# A helical minibinder on the surface of YcgJ

The surface covered on YcgJ, a putative bacterial methyltransferase, consists mostly of loops and strands. A nonpolar patch rich in proline and phenylalanine adjoins a more polar region of charged side chains and accessible backbone. A 63-residue minibinder lays two helices across this site.

Target sequence: MIPFDRLGPVFKAFSSLVYPRVFRTLFASSLQEVPRAGSVLDVGSGTGILSQFACKVRRDLLFTMIDPAAGMLRFAPDFARRVLGRAEDLPFPERAFDAVFAGDSMHHFSDPRRAVGELRRVLRKGGVLVVFEIDPSSLIGAMITGGEKIFREPAHFLKPGELAERLAEVGFECVVSRYDWRYAIIAHAGRG

Starting binder: MKEKIKKFKEASKENLEFMLKVFKESKSMSPKEKKDMLEVFDVKKEEERKLKIALLEEIEKEE

Co-folded model of the target and the binder:
């Protein structure tokens, strides 16, 4: 297995292509809303790329990462708690987290409606959800989602408006930001 | 410093285990039982938060 440290330079180079400066700035701004030593959940975290960015901005935060692939979690950084699981059935109590992140993971959820409900359930009132995804309505996004043969079982790539609508149905207030073939949604849970 | 790091890591692991236990048992809990368990979780979460803050404050002093 390749140690995470030795992948660091390659990782940084590719992160700028996937998370341009505008999205990193947006993410950092959203993190300012999280209380000191607040608890955050990285859903479909893979090796934890979003949590690593967040940790650089907010070392005080308490990170939990969840992903169905045990192999991906083994390479995740030690600063985060790691849980094997799926977004459709999050093994956490309601309102357990001050913020939730989902980076390029929602299109892999087998039941997006159930997953969105779970994201709302585990997030405290007034908490923030940050989503980064591929825009299938963009030219480059359509080519990636439709033209690559890596999708033998279709992923559920949602257009920005479709995902924002699904989030609104469970009580999120969404701001959509588009950038080229990518989009971000900053979604706030109602305070009630 | 090392003792505070160890204490925080133990509390963090314990709180994760508690969260997973509540999830695993939640199918058999009444709404009252769930509420009671969530109150216990809130106390544990605050304890973990306080330990993290204390650790950060010690790090800042040594810089």
């Amino acid at each position: 297995m390749i140690p995470f440290d030795r992948l660091g330079p390659v990782f940084k180079a590719f992160s700028s292509l996937v998370y341009p400066r505008v999205f990193r700035t947006l993410f950092a701004s959203s993190l300012q809303e999280v209380p000191r030593a607040g608890s955050v959940l990285d859903v479909g975290s893979g090796t934890g790329i979003l949590s690593q960015f967040a940790c650089k901005v907010r070392r005080d935060l308490l990170f939990t990462m969840i992903d169905p692939a045990a192999g991906m979690l083994r390479f995740a950084p030690d600063f985060a708690r790691r849980v094997l699981g799926r977004a459709e059935d999050l093994p956490f109590p309601e309102r357990a987290f001050d913020a939730v992140f989902a980076g390029d993971s929602m299109h892999h959820f087998s039941d997006p409606r159930r997953a969105v409900g779970e994201l709302r359930r585990v997030l405290r009132k007034g908490g923030v959800l940050v989503v980064f995804e591929i825009d299938p309505s963009s030219l480059i996004g359509a080519m990636i989602t439709g033209g690559e043969k890596i999708f033998r079982e279709p992923a559920h790539f949602l257009k920005p408006g479709e995902l924002a609508e699904r989030l609104a149905e469970v009580g999120f207030e969404c701001v959509v930001s588009r950038y080229d073939w990518r989009y971000a949604i900053i979604a706030h849970a109602g305070r009630g | 410093m090392k003792e505070k790091i160890k204490k925080f890591k133990e509390a963090s692991k314990e709180n994760l285990e508690f969260m997973l236990k509540v999830f695993k048992e939640s199918k058999s809990m009444s709404p009252k039982e769930k509420k009671d368990m969530l109150e216990v979780f809130d106390v544990k979460k605050e304890e973990e938060r306080k330990l993290k803050i204390a650790l950060l404050e010690e790090i800042e002093k040594e810089e």

All structures and outcomes here are computed predictions, not measurements, and real binding may differ. Each candidate edits the working design, the best binder up to that point.

## 1. Positions 19 and 23

Changing methionine 19 to threonine and phenylalanine 23 to leucine is expected to hurt. In the binder's first helix, Met19 rests against the target's Phe92, Pro93 and Phe97, while Phe23 covers its Leu90 and Pro91. The smaller replacements may fill this nonpolar patch poorly, although the candidate cannot be placed reliably on the target. The starting design stays.

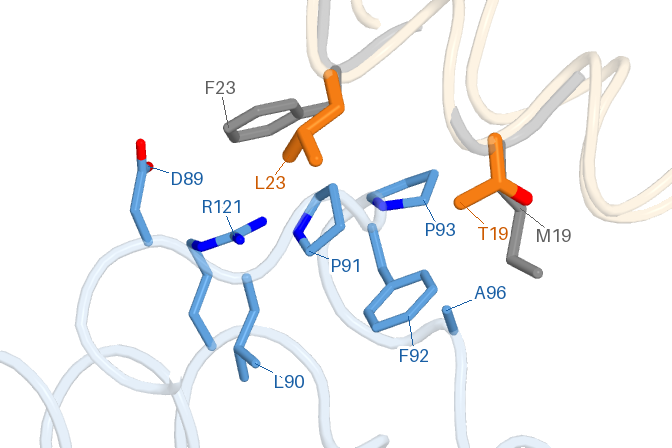
Methionine 19 to threonine and phenylalanine 23 to leucine, overlaid on the earlier pose, with old side chains gray, new ones orange and target residues, including Pro91, Phe92 and Pro93, blue. Here and below, any dashes link polar atoms that lie close in one sampled model; some don't hold up in repeat predictions, and the text doesn't count them.

## 2. Positions 49 and 52

Arginine 49 to asparagine with lysine 52 to glutamate is expected to hurt, and is dropped. Both original residues reach from the second helix to hydrogen-bond with the target's backbone, Arg49 at Arg36 and Lys52 at Arg59 and Leu61. The new arrangement is uncertain, but asparagine has less reach, and glutamate cannot donate a hydrogen bond as lysine does.

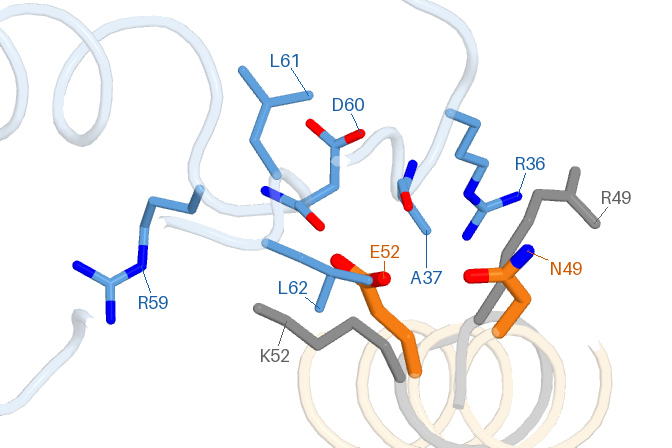
Arginine 49 to asparagine and lysine 52 to glutamate, overlaid on the earlier pose beside target Arg36, Arg59, Asp60 and Leu61.

## 3. Positions 23 and 49

Together, phenylalanine 23 to lysine and arginine 49 to histidine are expected to hurt, so neither is kept. The first puts a charge where a ring met the target's Leu90 and Pro91, and the second shortens the side chain that reached its Arg36 backbone. With no dependable model of the complex, either could be responsible.

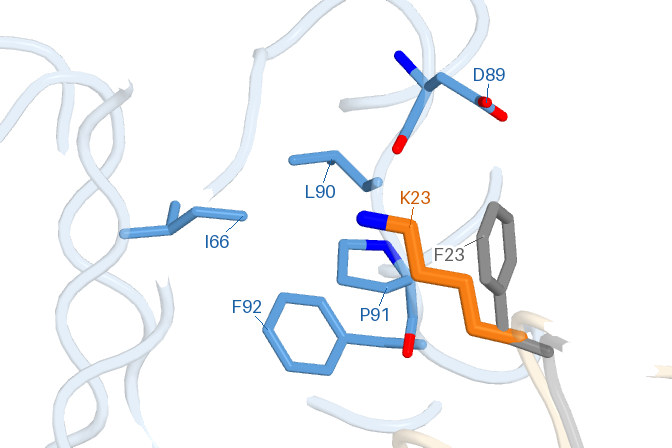
Phenylalanine 23 to lysine, overlaid on the earlier pose near target Asp89, Leu90 and Pro91.

## 4. Positions 23 and 38

Phenylalanine 23 to tyrosine and leucine 38 to phenylalanine are expected to help greatly, and both enter the working design. Tyr23 retains contact with the target's Leu90 and Pro91, extends it to Phe92, Pro93 and Arg121, and hydrogen-bonds to Asp89. A ring tipped with a hydroxyl plausibly suits a nonpolar patch with a charged rim.

On the second helix, Phe38 meets the target's Pro93 and Glu94, as leucine did, and binder Leu56 gains contact with target Arg59. Tyrosine makes the more visible change, but the gain belongs to the pair.

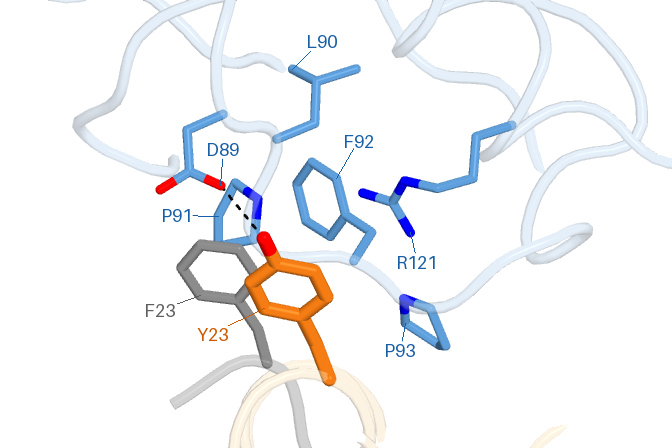
Phenylalanine 23 to tyrosine, with target Asp89 through Pro93 and Arg121.

## 5. Positions 20 and 23

Little change is expected from leucine 20 to glutamate with tyrosine 23 to alanine, and the working design stands. Leu20 lay against the target's Pro91 and Phe92, whereas Glu20 only grazes Val83 and Pro91. Ala23 still meets target Pro91 and Phe92 but loses the bond to Asp89, and binder Met19 leaves target Phe97. The contacts do not explain this tolerance, which cautions against crediting tyrosine alone for the preceding gain.

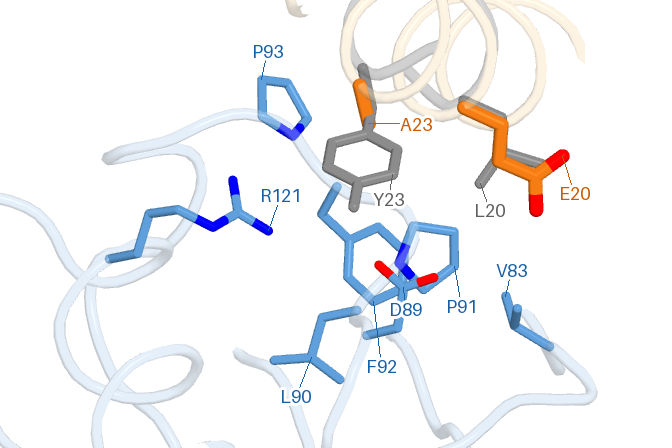
Leucine 20 to glutamate and tyrosine 23 to alanine, near target Val83, Asp89, Pro91 and Phe92.

## 6. Position 15

Asparagine 15 to serine is expected to help, and is carried forward. This first-helix position gives up a hydrogen bond to the target's Arg81 and now scarcely reaches it. The contacts offer no clear reason for the gain, but that bond appears dispensable.

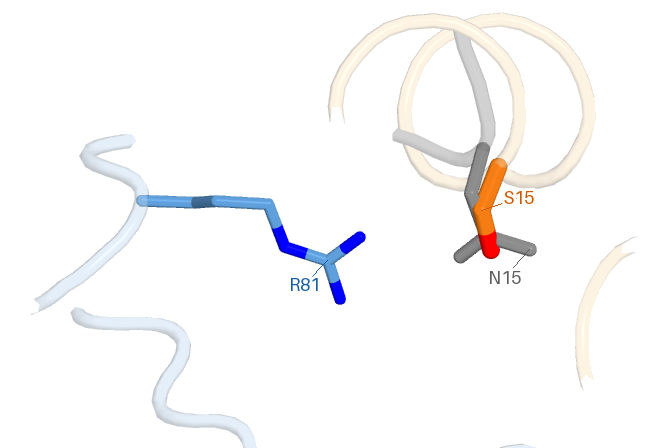
Asparagine 15 to serine, beside target Arg81.

## 7. Positions 12 and 34

Pairing serine 12 to asparagine with lysine 34 to glutamate is expected to hurt, and both are set aside. Asn12 preserves the backbone hydrogen bond to the target's Arg81 and also leans against that residue. On the second helix, Glu34 loses the salt bridge that lysine made with target Glu94. The charge reversal is a plausible cause, though it is not tested alone.

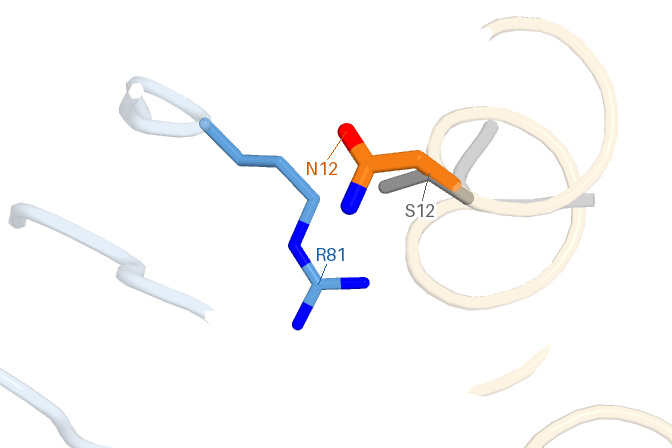
Serine 12 to asparagine, beside target Arg81.

## 8. Positions 20 and 22

Leucine 20 to tyrosine and valine 22 to aspartate are expected to hurt badly, and are discarded. The original side chains cover the target's Pro91, Phe92 and Pro93, and the candidate finds no convincing placement. Tyrosine may be too bulky, or aspartate may pay heavily for shedding water against a proline ring.

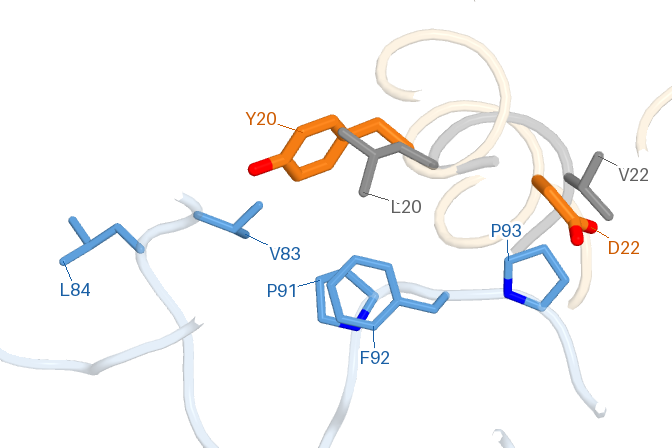
Leucine 20 to tyrosine and valine 22 to aspartate, near target Pro91, Phe92 and Pro93.

## 9. Positions 8 and 19

The edits phenylalanine 8 to leucine and methionine 19 to arginine are expected to hurt severely, and are not retained. Binder Phe8 sat against target Leu62, and Met19 against Phe92, Pro93 and Phe97. The new contacts cannot be trusted, but a charge probably fits poorly among those rings, and shrinking residue 8 may add to the cost.

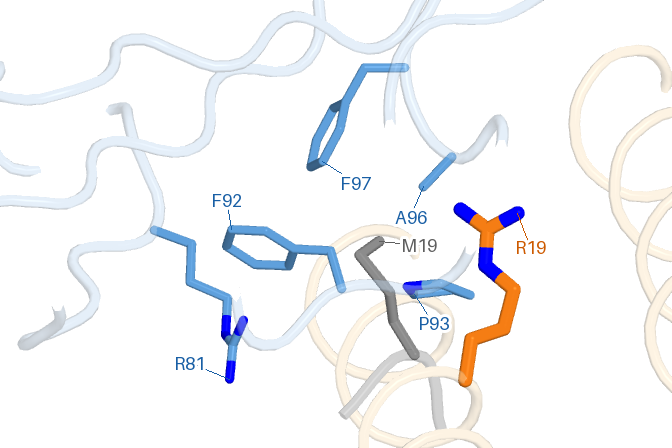
Methionine 19 to arginine, near target Phe92, Pro93 and Phe97.

## 10. Position 12

Serine 12 to glycine is by itself expected to hurt greatly, so serine stays. The backbone hydrogen bond to target Arg81 survives, while the salt bridge between binder Lys34 and target Glu94 disappears, as in candidate 7. Glycine's flexibility may unsettle the first helix, though the local contacts do not account for so large an effect.

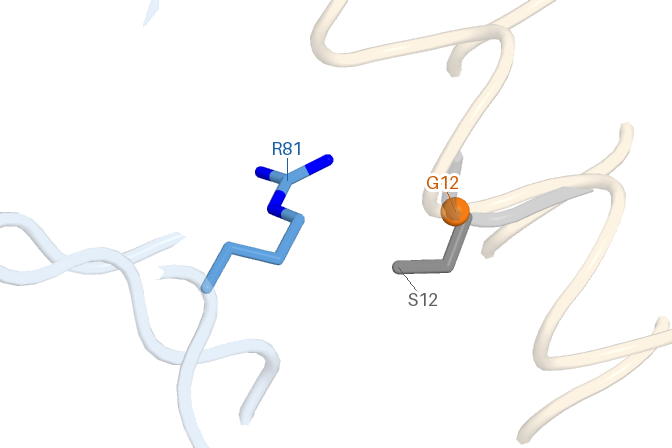
Serine 12 to glycine, beside target Arg81.

## 11. Position 20

Leucine 20 to isoleucine is expected to make little difference, and is not adopted. Where leucine lay against the target's Pro91 and Phe92, its isomer merely brushes Pro91. As with glutamate earlier, close packing here seems optional.

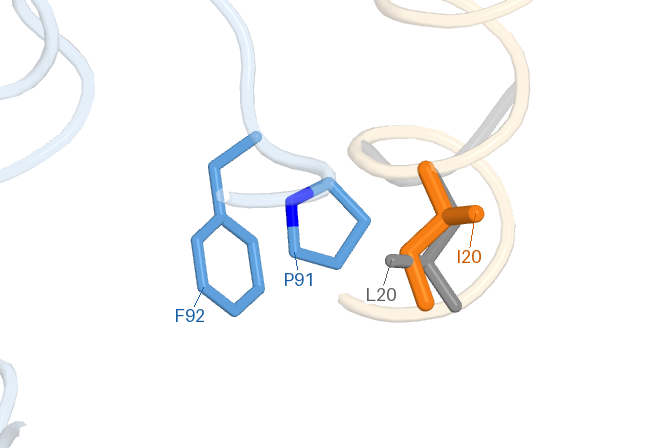
Leucine 20 to isoleucine, with target Pro91 and Phe92.

## 12. Position 42

Aspartate 42 to glutamate is expected to be neutral, leaving the working design unchanged. Neither acid makes lasting contact with the target from this second-helix position. Binder Ile53 loses touch with target Arg36, apparently at little cost.

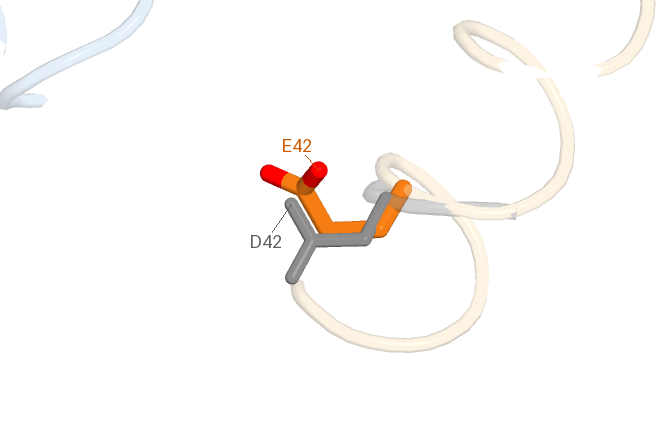
Aspartate 42 to glutamate, with no target residue close enough to draw.

## 13. Position 52

Changing lysine 52 to arginine is expected to hurt, and lysine remains. Lysine lies along the target's Asp60 and Leu62 and hydrogen-bonds to the Leu61 backbone. Arginine instead meets Ala37 and Leu62 and bonds to the Arg59 backbone, while binder Tyr23 loses target Pro93. Since the charge is conserved, side-chain shape probably matters here.

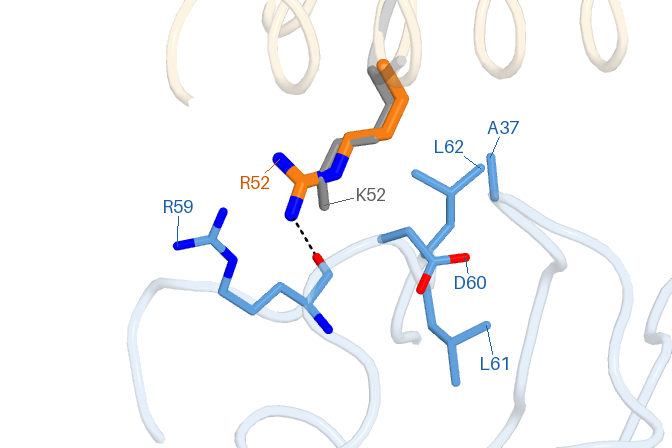
Lysine 52 to arginine, with target Ala37 and Arg59 through Leu62.

## 14. Positions 41 and 42

Phenylalanine 41 to leucine with aspartate 42 to glutamate is expected to help, and both join the working design. Phe41 pressed against the target's Pro93 and Ala96, whereas Leu41 only skims Pro93, and residue 42 still has no stable partner. Because Glu42 alone was neutral, leucine is the likelier source of the gain, alone or in combination. A smaller side chain might ease crowding, but the contacts do not establish this.

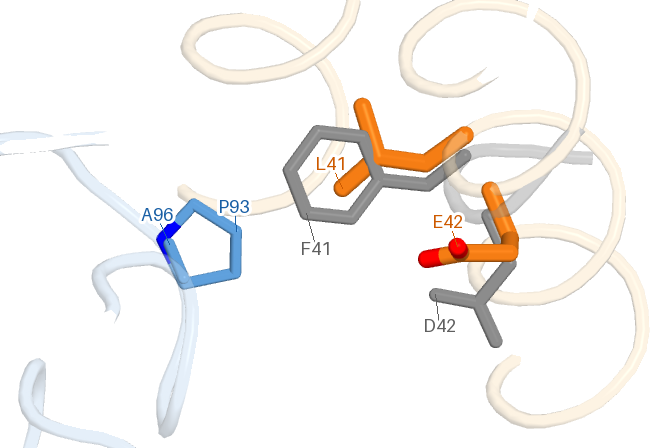
Phenylalanine 41 to leucine and aspartate 42 to glutamate, with target Pro93 and Ala96.

## 15. Positions 19 and 48

Methionine 19 to lysine and glutamate 48 to aspartate are expected to hurt greatly, and neither is kept. Lysine brings a charge to the position facing the target's Phe92 and Phe97. On the second helix, aspartate may be too short to preserve Glu48's salt bridge to target Arg81 and contact with Leu62. Both explanations are tentative, since the candidate's placement is unresolved.

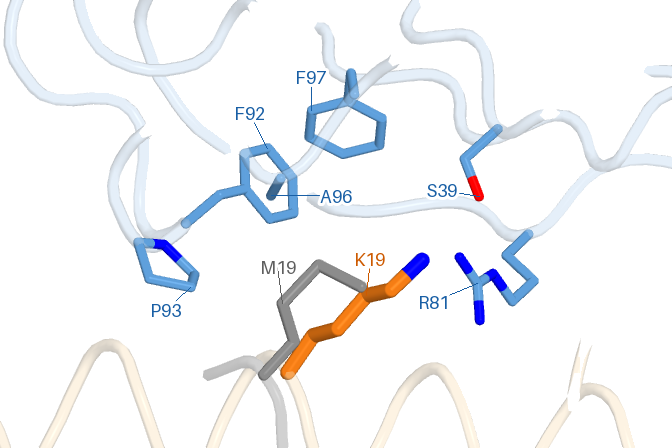
Methionine 19 to lysine, overlaid on the earlier pose near target Phe92, Pro93 and Phe97.

## 16. Positions 23 and 48

Combining tyrosine 23 to arginine with glutamate 48 to arginine is expected to hurt badly, and the pair is dropped. Arg23 forms salt bridges with the target's Asp89 and Glu118 but sits close to its positive Arg121. Arg48 replaces attraction to target Arg81 with a like-charge encounter. The binder shifts, and its Ser12, Met19 and Leu20 lose their respective links to target Arg81, Phe97 and Phe92. Repulsion and displacement plausibly outweigh the new bridges.

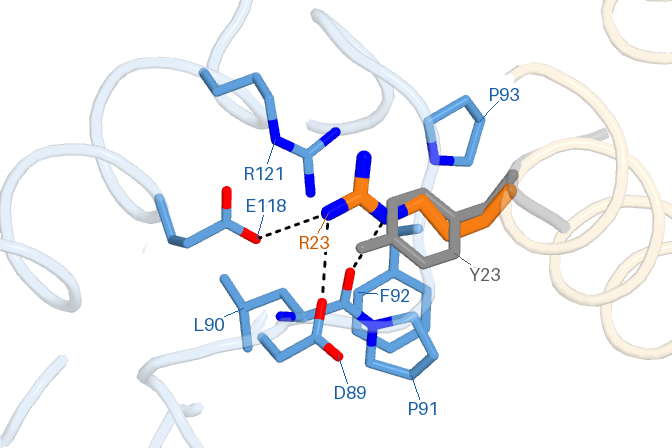
Tyrosine 23 to arginine, near target Asp89, Glu118 and Arg121.

## What this surface favors

The best design, predicted to be far better than the start, carries Ser15, Tyr23, Phe38, Leu41 and Glu42 from candidates 4, 6 and 14.

Final binder: MKEKIKKFKEASKESLEFMLKVYKESKSMSPKEKKDMFEVLEVKKEEERKLKIALLEEIEKEE

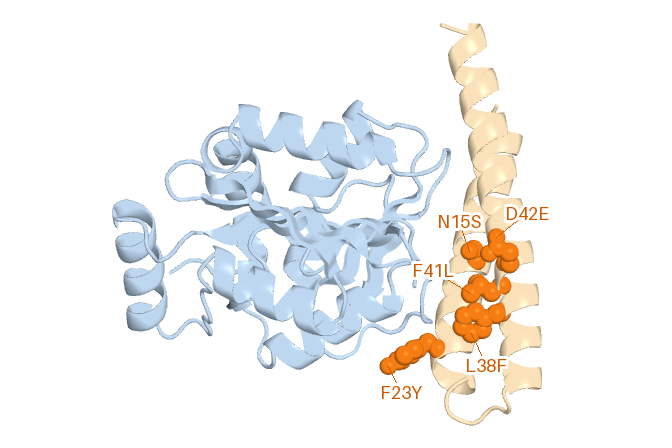
The final complex, with the target pale blue, the binder pale orange and side chains that differ from the start as orange spheres.

The predictions favor largely nonpolar cover for the target's loop from Leu90 to Phe97, supplied by binder Met19, Val22, Tyr23 and Phe38. The two aromatics are favored as a pair, although tyrosine's bond to target Asp89 appears inessential. More contact is not always better: position 20 tolerates looser packing, and the smaller serine at 15 and leucine at 41 are preferred.

Around that patch, the favored binder keeps Ser12 and an acidic Glu48 at target Arg81, a basic Lys34 opposite target Glu94, and Lys52 against the target's backbone near Leu61. The predictions argue directly against glycine at 12 and arginine at 52. Less certainly, because the evidence comes from paired edits, they discourage charge at 19 or 22, positive charge at 23, and charge reversal at 34, 48 or 52.